The target is an inorganic diphosphatase from Phaeodactylibacter, an enzyme that splits pyrophosphate into phosphate. The site lies in its C-terminal half, where strands and neighboring helices present a mixture of hydrophobic and charged side chains.

Target sequence: MKNHWSFFFLALLIYSCQPEAAPADPDAYPARTPNGINVVVEIPAGTNIKIEYQKNSQRFEADQRDGKDRQIDFLPYPGNYGFIPSTQMDKAAGGDGDPLDVLLLCAALPTGTVVEARPIGSLQLIDEGELDTKVIAIPTDATLQTITPEDFTDFSIHYDGARHIIETWFLYYDGLGTNTFEGWLDESKTLALIAHYEQ

The binder is a nanobody, starting as: DVQLVESGGGLVQAGGSLRLSCAASGFTFSSYRMYWGRQAPGKGREWVSFIFSRVNIGAYASSVKGRFTISRDNAKNTLYLQMNNLKPEDTALYYCAKDSDPNYSSDIDSWGQGTQVTVSS

Structure prediction before any mutation:
């Protein structure tokens, strides 16, 4: 008699403790998590094809220029490039209307990977009079980490070479004089900016 | 010597508007990101808004987005905060602040003494 009920009791506990299913659509992930932000990878580190997530088709597709895949005519991306889901920069307020961009500092991850990361700061650029924010983040998964700055100050002191490489790369990757340097925000002001654009 | 002098505070009824000003001197105003913060009685400091130095673009705390507008006049060395549709929870000492470095944001190194805003219900 009690042996039959033991199976049902265990099953009920399992159902009550199941985690929520992950969203099928990468763009439907929340922007923030308890430990940082979600990052949707578009362009794997070390590649040069400008892959972008297309919200209408829900596909990752190479951007087109004159009927051809757009390629970066510079050094390949120095990290995994993508966006923070559920964010949008205001077009009416001088943004581009797209989600916030992220450079994720780790070895290459496949296009479409959604990974938790911790922002360490952000590079602010001006592109044709519009603000162009690049959030710089590291994965929270220690097995993915290649550098481990504690905060923006640590990044700027112990990893200053990486910071200069990233800054210089974004200033020049799309042609001399295309981007203008505005400044760097530390991690706390970067989080405030993310919250400002969160949907 | 860096000086930041806030003005324009006062008593206003809920739903009203105020425009705060911050007169800046002692540094190259146009090179620095600028901030508005506030402190309500018995509460910690809260950021309200900041504005970039080279573009007239602001970011806002969720509690004020859509109601408050930050702006700057680099020719007059003046920072502004237009506050519309004021609520009793907006009651606070409002202060402007300067970033520590023109190219590299980490710490706030200077702020004014503030201007009181009191919103009655």
């Amino acid at each position: 008699m009690k042996n039959h009920w033991s199976f049902f009791f265990l099953a009920l506990l399992i159902y009550s403790c199941q985690p929520e299913a992950a969203p099928a659509d990468p763009d439907a992930y929340p922007a923030r998590t308890p430990n940082g932000i979600n990052v949707v990878v578009e362009i794997p580190a070390g590649t040069n094809i400008k892959i972008e997530y297309q919200k209408n088709s829900q596909r990752f597709e190479a951007d087109q220029r004159d009927g051809k895949d757009r390629q970066i005519d510079f050094l390949p991306y120095p990290g995994n490039y993508g966006f923070i889901p559920s964010t949008q920069m205001d077009k009416a307020a001088g943004g581009d209307g797209d989600p916030l961009d992220v450079l994720l500092l780790c070895a290459a991850l496949p296009t479409g990977t959604v990974v938790e990361a911790r922002p360490i700061g952000s590079l602010q650029l001006i592109d044709e009079g519009e603000l162009d924010t690049k959030v710089i983040a590291i994965p929270t998964d220690a097995t993915l980490q290649t550098i481990t700055p504690e905060d923006f100050t640590d990044f700027s002191i112990h990893y200053d070479g990486a910071r200069h490489i990233i800054e210089t790369w974004f200033l020049y990757y799309d042609g001399l004089g295309t981007n203008t340097f505005e400044g760097w925000l530390d991690e706390s002001k970067t989080l405030a900016l993310i919250a400002h654009y969160e949907q | 010597d860096v000086q930041l002098v806030e003005s324009g505070g006062g008593l206003v009824q809920a739903g009203g508007s105020l425009r705060l000003s911050c007169a800046a001197s002692g540094f190259t105003f146009s090179s620095y990101r600028m901030y508005w913060g506030r402190q309500a009685p018995g509460k910690g400091r809260e950021w309200v808004s900041f504005i970039f130095s080279r573009v007239n673009i602001g970011a806002y705390a969720s509690s004020v987005k859509g109601r408050f507008t930050i702006s700057r006049d680099n020719a007059k060395n003046t920072l502004y905060l237009q506050m519309n549709n004021l609520k009793p929870e907006d009651t606070a000492l409002y202060y402007c602040a300067k970033d520590s470095d023109p190219n590299y944001s980490s710490d706030i190194d200077s702020w004014g003494q503030g201007t009181q805003v009191t919103v009655s219900s």

Every structure here is modeled and every binding verdict is a prediction drawn from it, with nothing measured. Numbering runs sequentially along each chain, so numbers above 121, the nanobody's length, always belong to the target. Each variant is built on and compared with the incumbent, the best design so far.

The first variant changes serine 53 to asparagine, arginine 54 to lysine and alanine 59 to serine, all in CDR2. Ser53 and Arg54 hydrogen-bond to the target's Glu182, and Ala59 rests against His196. In summary, the prediction is a large setback. Asn53 only grazes Glu182 and Lys54 bonds to the backbone of Phe181 instead. Losing the bonds to Glu182 may be the cost, although the binder's Arg33 gains a salt bridge there.

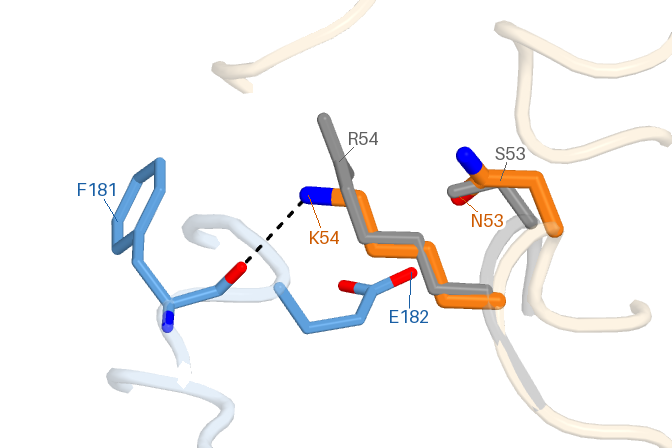
Arginine 54 to lysine and serine 53 to asparagine near Phe181 and Glu182, with old side chains gray, new ones orange and target residues blue. Each close-up shows one of several predicted models, with close polar atoms joined by dashes; the text counts only contacts that most of the models share.

Next come isoleucine 57 to valine and glycine 58 to alanine in CDR2, with aspartate 101 to asparagine in CDR3. Ile57 contacts the target's Gly94 and Leu131, Gly58 brushes His196, and Asp101 has no stable partner. Binding-wise, the variant is predicted to be improved, and it becomes the incumbent. Val57 keeps Leu131, but the main gains lie elsewhere: the binder's Arg33 engages Glu182 and the backbone of Trp184, and its Trp47 bonds to Ser188. These may outweigh the loss of Ser53's bonds to Glu182, though no single replacement can be credited.

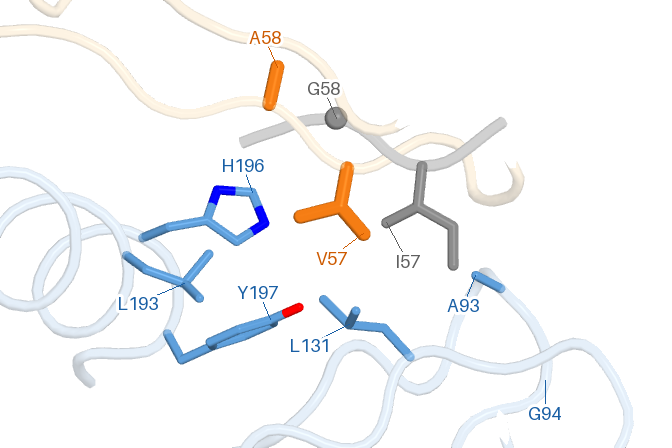
Isoleucine 57 to valine and glycine 58 to alanine near the target's Gly94, Leu131 and His196.

Arginine 33 to tryptophan and tyrosine 35 to leucine in CDR1 accompany phenylalanine 52 to leucine in CDR2. Arg33 holds Glu182 and Trp184, Tyr35 leans on Lys189, and Phe52 sits among Gln124, Leu131, Glu182 and Leu193. These replacements are expected to weaken the complex greatly. Trp33 packs broadly and hydrogen-bonds to Glu182 but cannot form a salt bridge, Leu35 hardly reaches Lys189, and Leu52 retains only Leu131. Lost charge pairing and poorer filling probably both contribute.

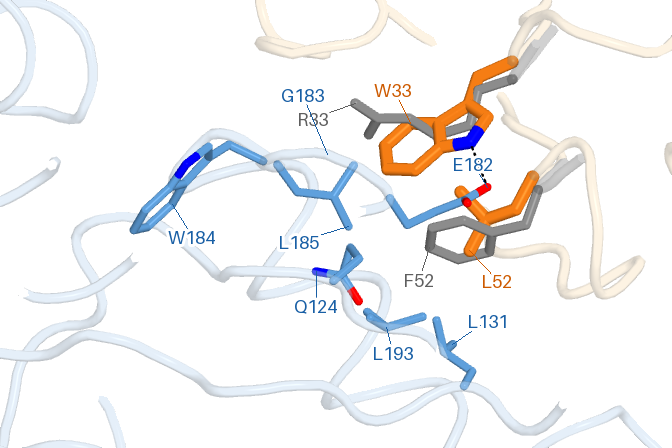
Arginine 33 to tryptophan and phenylalanine 52 to leucine near the target's Gln124, Leu131 and Glu182.

Another variant takes valine 55 to leucine and alanine 58 to tyrosine in CDR2, and serine 105 to tyrosine in CDR3. Val55 touches Glu130 and Leu131, Ala58 skims His196, and Ser105 lies against Leu185 while bonding to the backbone of Asp186. With these changes, the binder is predicted to hold the target much less firmly. No reliable bound arrangement emerges, so crowding by the larger side chains is only a guess.

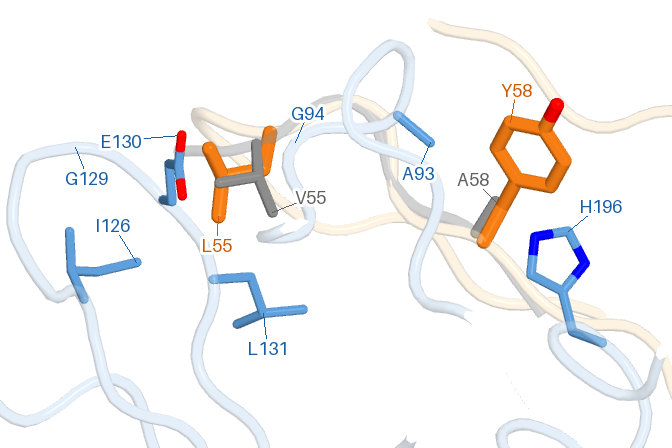
Valine 55 to leucine and alanine 58 to tyrosine near the target's Glu130, Leu131 and His196.

Asparagine 56 to proline, valine 57 to isoleucine and serine 106 to glycine follow. Asn56 has no lasting contact, Val57 meets Leu131, and Ser106 just reaches Asp186. Predicted affinity shows no real departure from the incumbent, which stays. Ile57 still meets Leu131, while Pro56 and Gly106 have no stable partners. Positions 56 and 106 seem peripheral, and 57 appears to accept either branched hydrophobic residue.

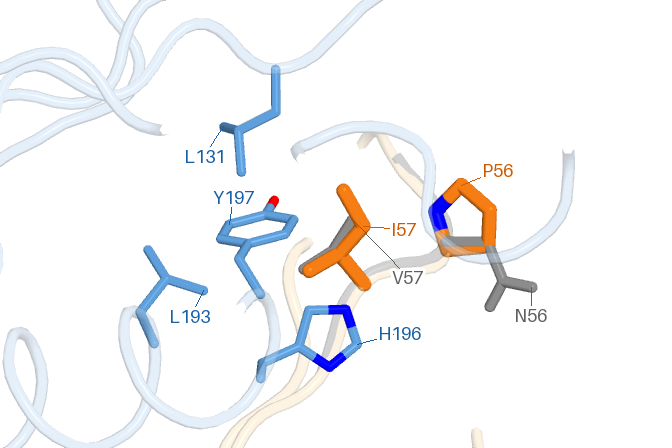
Valine 57 to isoleucine and asparagine 56 to proline, with the target's Leu131, Leu193 and His196.

Arginine 33 to glutamate is combined with tyrosine 104 to leucine and serine 105 to asparagine. Arg33 pairs with Glu182, while in CDR3 Tyr104 rests on Ser156 and Ser105 on Leu185 and Asp186. Overall, the modeled result is a large setback. Glu33 puts a negative charge beside Glu182, Leu104 shifts to Leu185, and Asn105 lacks the serine's hydrogen bond. Turning attraction into repulsion is a likely cause, though it is not isolated here.

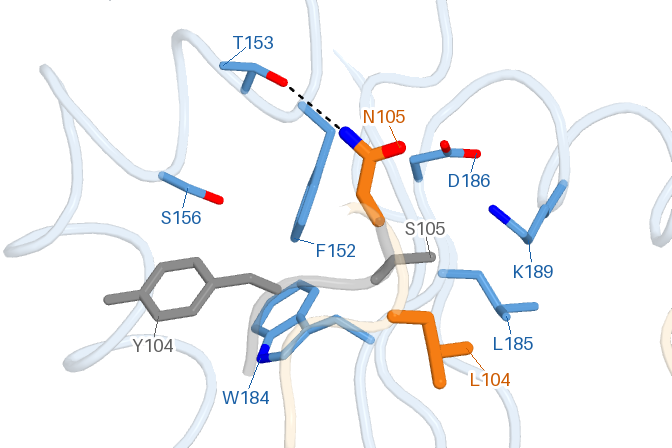
Serine 105 to asparagine and tyrosine 104 to leucine near the target's Ser156, Leu185 and Asp186.

Within CDR2, the next variant changes phenylalanine 50 to leucine, phenylalanine 52 to isoleucine and alanine 58 to glutamine. Phe50 covers Leu185 and Lys189, Phe52 spans the patch around Leu131 and Leu193, and Ala58 lies near His196. Binding is predicted to be severely impaired. The model cannot place the binder with confidence. Plausibly, smaller aliphatic groups cannot cover the surface that the flat rings do.

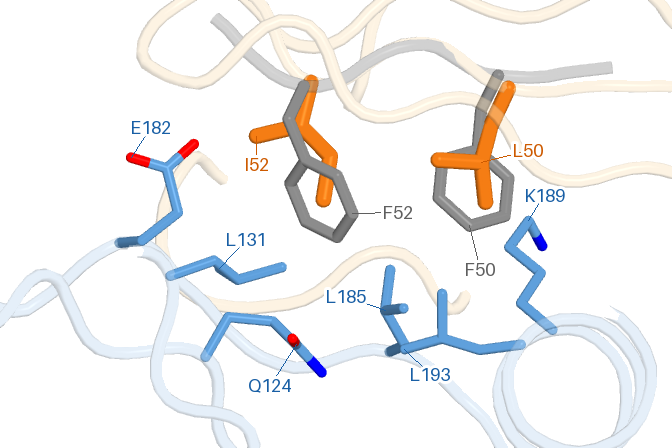
Phenylalanine 52 to isoleucine and phenylalanine 50 to leucine near the target's Leu131, Leu185 and Leu193.

Tyrosine 32 to histidine in CDR1 joins asparagine 103 to isoleucine and isoleucine 108 to serine in CDR3. Only Asn103 has a stable contact, a hydrogen bond from its backbone to Arg163. This set is expected to strengthen the complex, and it is carried forward. Ile103 nestles against Phe152, Arg163 and Trp184, whose rings and methylene groups suit a nonpolar partner, while His32 and Ser108 remain uninvolved. That packing may help, but the binder also gains an Asp99 salt bridge to Lys189 and an Ala58 backbone bond to His196, so credit stays with the set.

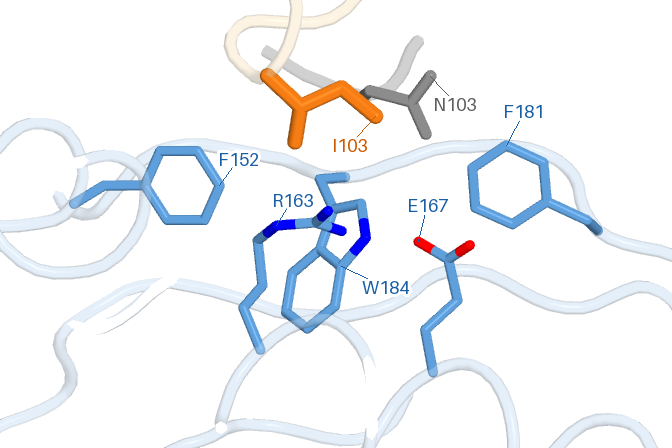
Asparagine 103 to isoleucine near the target's Phe152, Arg163 and Trp184.

Then come phenylalanine 50 to isoleucine, phenylalanine 52 to tyrosine and, in CDR3, aspartate 99 to tryptophan. The phenylalanines cover the target's Leu131, Leu185 and Leu193, and Asp99 pairs with Lys189. So altered, the binder is predicted to grip far less firmly. There is no trustworthy pose to inspect, but disturbing both rings while putting a bulky group in place of a salt bridge could explain it.

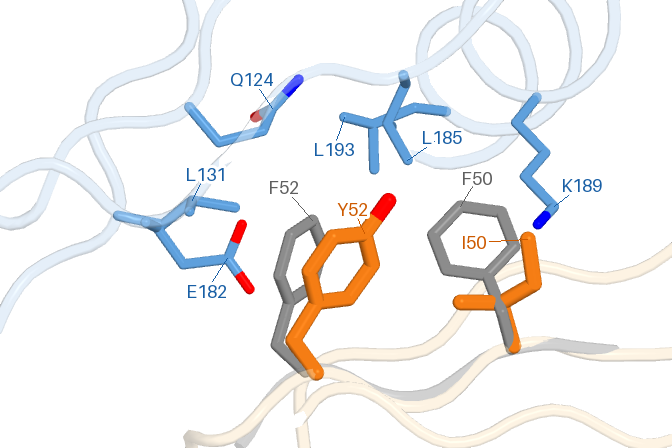
Phenylalanine 52 to tyrosine and phenylalanine 50 to isoleucine, overlaid on the earlier pose near the target's Leu131, Leu185 and Lys189.

Valine 55 to leucine now appears with valine 57 to threonine and asparagine 101 to histidine. Both valines touch Leu131, Val55 also touches Glu130, and Asn101 lies against Gly183. Computed affinity declines steeply from the incumbent. The binder's placement is again uncertain, leaving no contacts to explain why. Threonine's hydroxyl may suit Leu131 poorly, and Leu55 is suspect after featuring in an earlier setback.

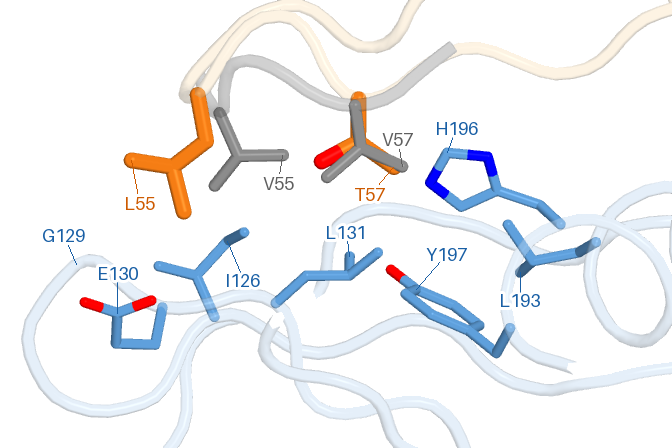
Valine 55 to leucine and valine 57 to threonine, overlaid on the earlier pose near the target's Glu130 and Leu131.

The following variant takes phenylalanine 50 to tyrosine, phenylalanine 52 to tyrosine and alanine 59 to arginine. The rings lie on the target's leucines, and Ala59 sits against Ala192 in a helix. The prediction amounts to a large setback. No dependable complex is found. Hydroxyls are costly to bury without partners and arginine may not fit where alanine does, but either explanation is an inference.

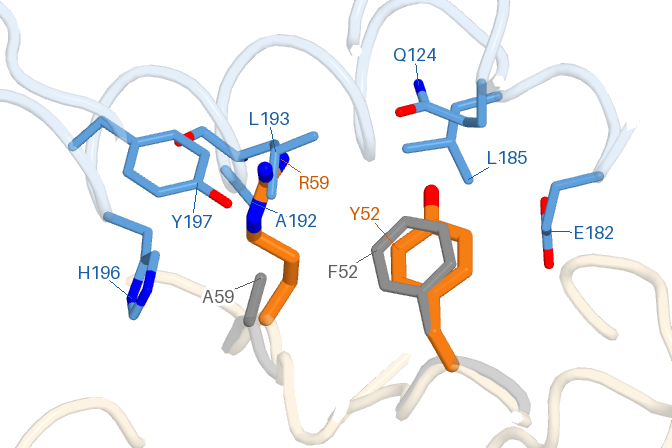
Phenylalanine 52 to tyrosine and alanine 59 to arginine, overlaid on the earlier pose near the target's Gln124, Ala192 and Leu193.

Valine 57 to tryptophan is tried with proline 102 to valine and isoleucine 103 to glycine. Val57 contacts Leu131, and both CDR3 residues press on Phe152 and Trp184. In binding terms, the variant is predicted to be badly impaired. Trp57 reaches Leu193, His196 and Tyr197, but Val102 makes only glancing contacts and Gly103 trades its packing for a backbone bond to Asp186. The binder's Arg33 also loses its salt bridge. The tryptophan's new contacts apparently cannot repay these losses.

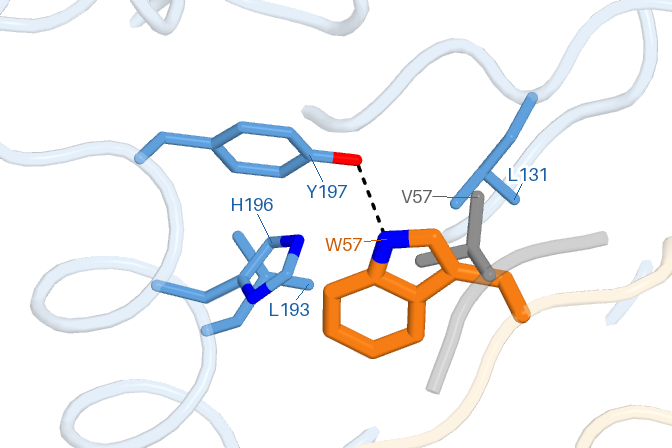
Valine 57 to tryptophan near the target's Leu131, Leu193, His196 and Tyr197.

Arginine 54 to lysine returns, alongside serine 100 to asparagine and proline 102 to serine in CDR3. Arg54 bonds to the backbone of Phe181, Ser100 has no stable partner, and Pro102 touches Phe152 and Trp184. The replacements are expected to strengthen the complex, and this variant becomes the incumbent. None of the new residues keeps a steady contact, and the binder's Asp99 loses its salt bridge. However, its Asn101 now bonds to the backbone of Glu182, and Ile103 adds packing and a backbone bond to Ser156. Removing proline's constraint may let the loop settle differently. The result also suggests that Lys54 alone does not account for the first variant's setback.

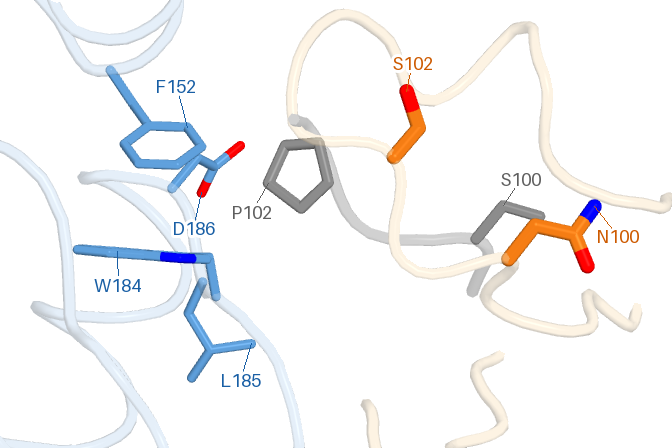
Proline 102 to serine and serine 100 to asparagine, with the target's Phe152 and Trp184.

Arginine 33 to tyrosine comes with phenylalanine 52 to methionine and valine 55 to isoleucine. Arg33 engages Glu182, Trp184 and Leu185, Phe52 occupies its patch around Leu131, and Val55 meets Glu130 and Leu131. With this set, the modeled binder holds the target much less firmly. Tyr33 packs but supplies neither the salt bridge nor the bond to Trp184, Met52 loses Glu182, and Ile55 exchanges Glu130 for Ile126. Packing again seems a poor substitute for arginine's polar interactions.

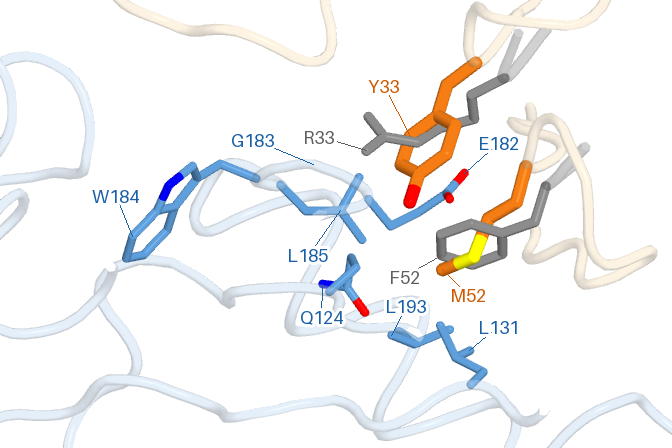
Phenylalanine 52 to methionine and arginine 33 to tyrosine near the target's Gln124, Glu182 and Trp184.

Valine 55 to isoleucine is also combined with alanine 58 to valine and tyrosine 104 to arginine. Val55 touches Glu130 and Leu131, the backbone of Ala58 bonds to His196, and Tyr104 lies on Ser156 and Ile157. Predicted affinity falls far below the incumbent's. Ile55 adds Ile126, but Val58 loses the hydrogen bond and Arg104 merely brushes Thr153. The binder's Trp47 also loses its bond to Ser188, suggesting poorer seating against the helices.

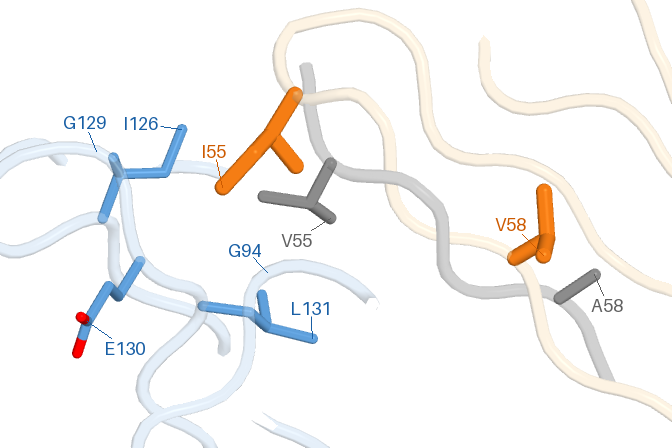
Valine 55 to isoleucine and alanine 58 to valine, with the target's Ile126, Glu130 and Leu131.

The best design carries His32, Lys54, Val57, Ala58, Asn100, Asn101, Ser102, Ile103 and Ser108. It is predicted to bind far better than the start, with a confidently modeled interface.

Its sequence is: DVQLVESGGGLVQAGGSLRLSCAASGFTFSSHRMYWGRQAPGKGREWVSFIFSKVNVAAYASSVKGRFTISRDNAKNTLYLQMNNLKPEDTALYYCAKDNNSIYSSDSDSWGQGTQVTVSS

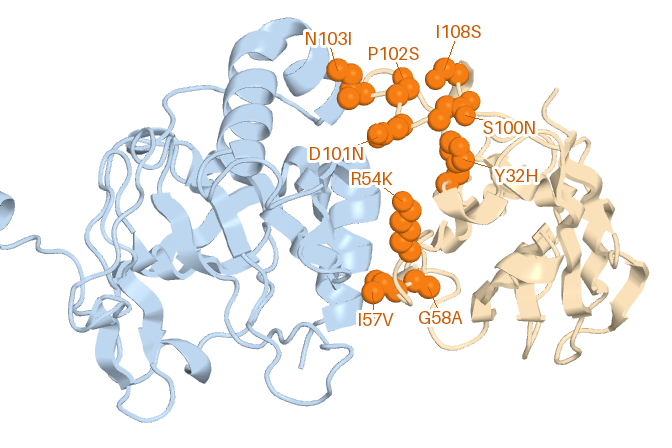
The final complex, with the target pale blue, the binder pale orange and side chains that differ from the start as orange spheres.

Against this target, the predictions favor a hydrophobic center with well-placed polar partners. On the binder, that means phenylalanines at 50 and 52 over the target's Leu131, Leu185 and Leu193, and arginine at 33 to engage Glu182 and the backbone of Trp184. They favor valine at 55 and valine or isoleucine at 57 beside Leu131, with alanines at 58 and 59 and the framework's Trp47 along the helix bearing Ser188, Ala192 and His196. In CDR3, they favor asparagine at 101 for the backbone of Glu182, isoleucine at 103 against Phe152 and Trp184, and tyrosine at 104 on Ser156 and Ile157.

They disfavor removing or reversing the charge at 33, replacing the phenylalanines even with tyrosine, adding bulk at 55, 58 or 59, and giving up the packing at 103 or 104. Because the replacements come in groups, each of these preferences is an inference, best supported where different variants agree, as at 33, 50 and 52.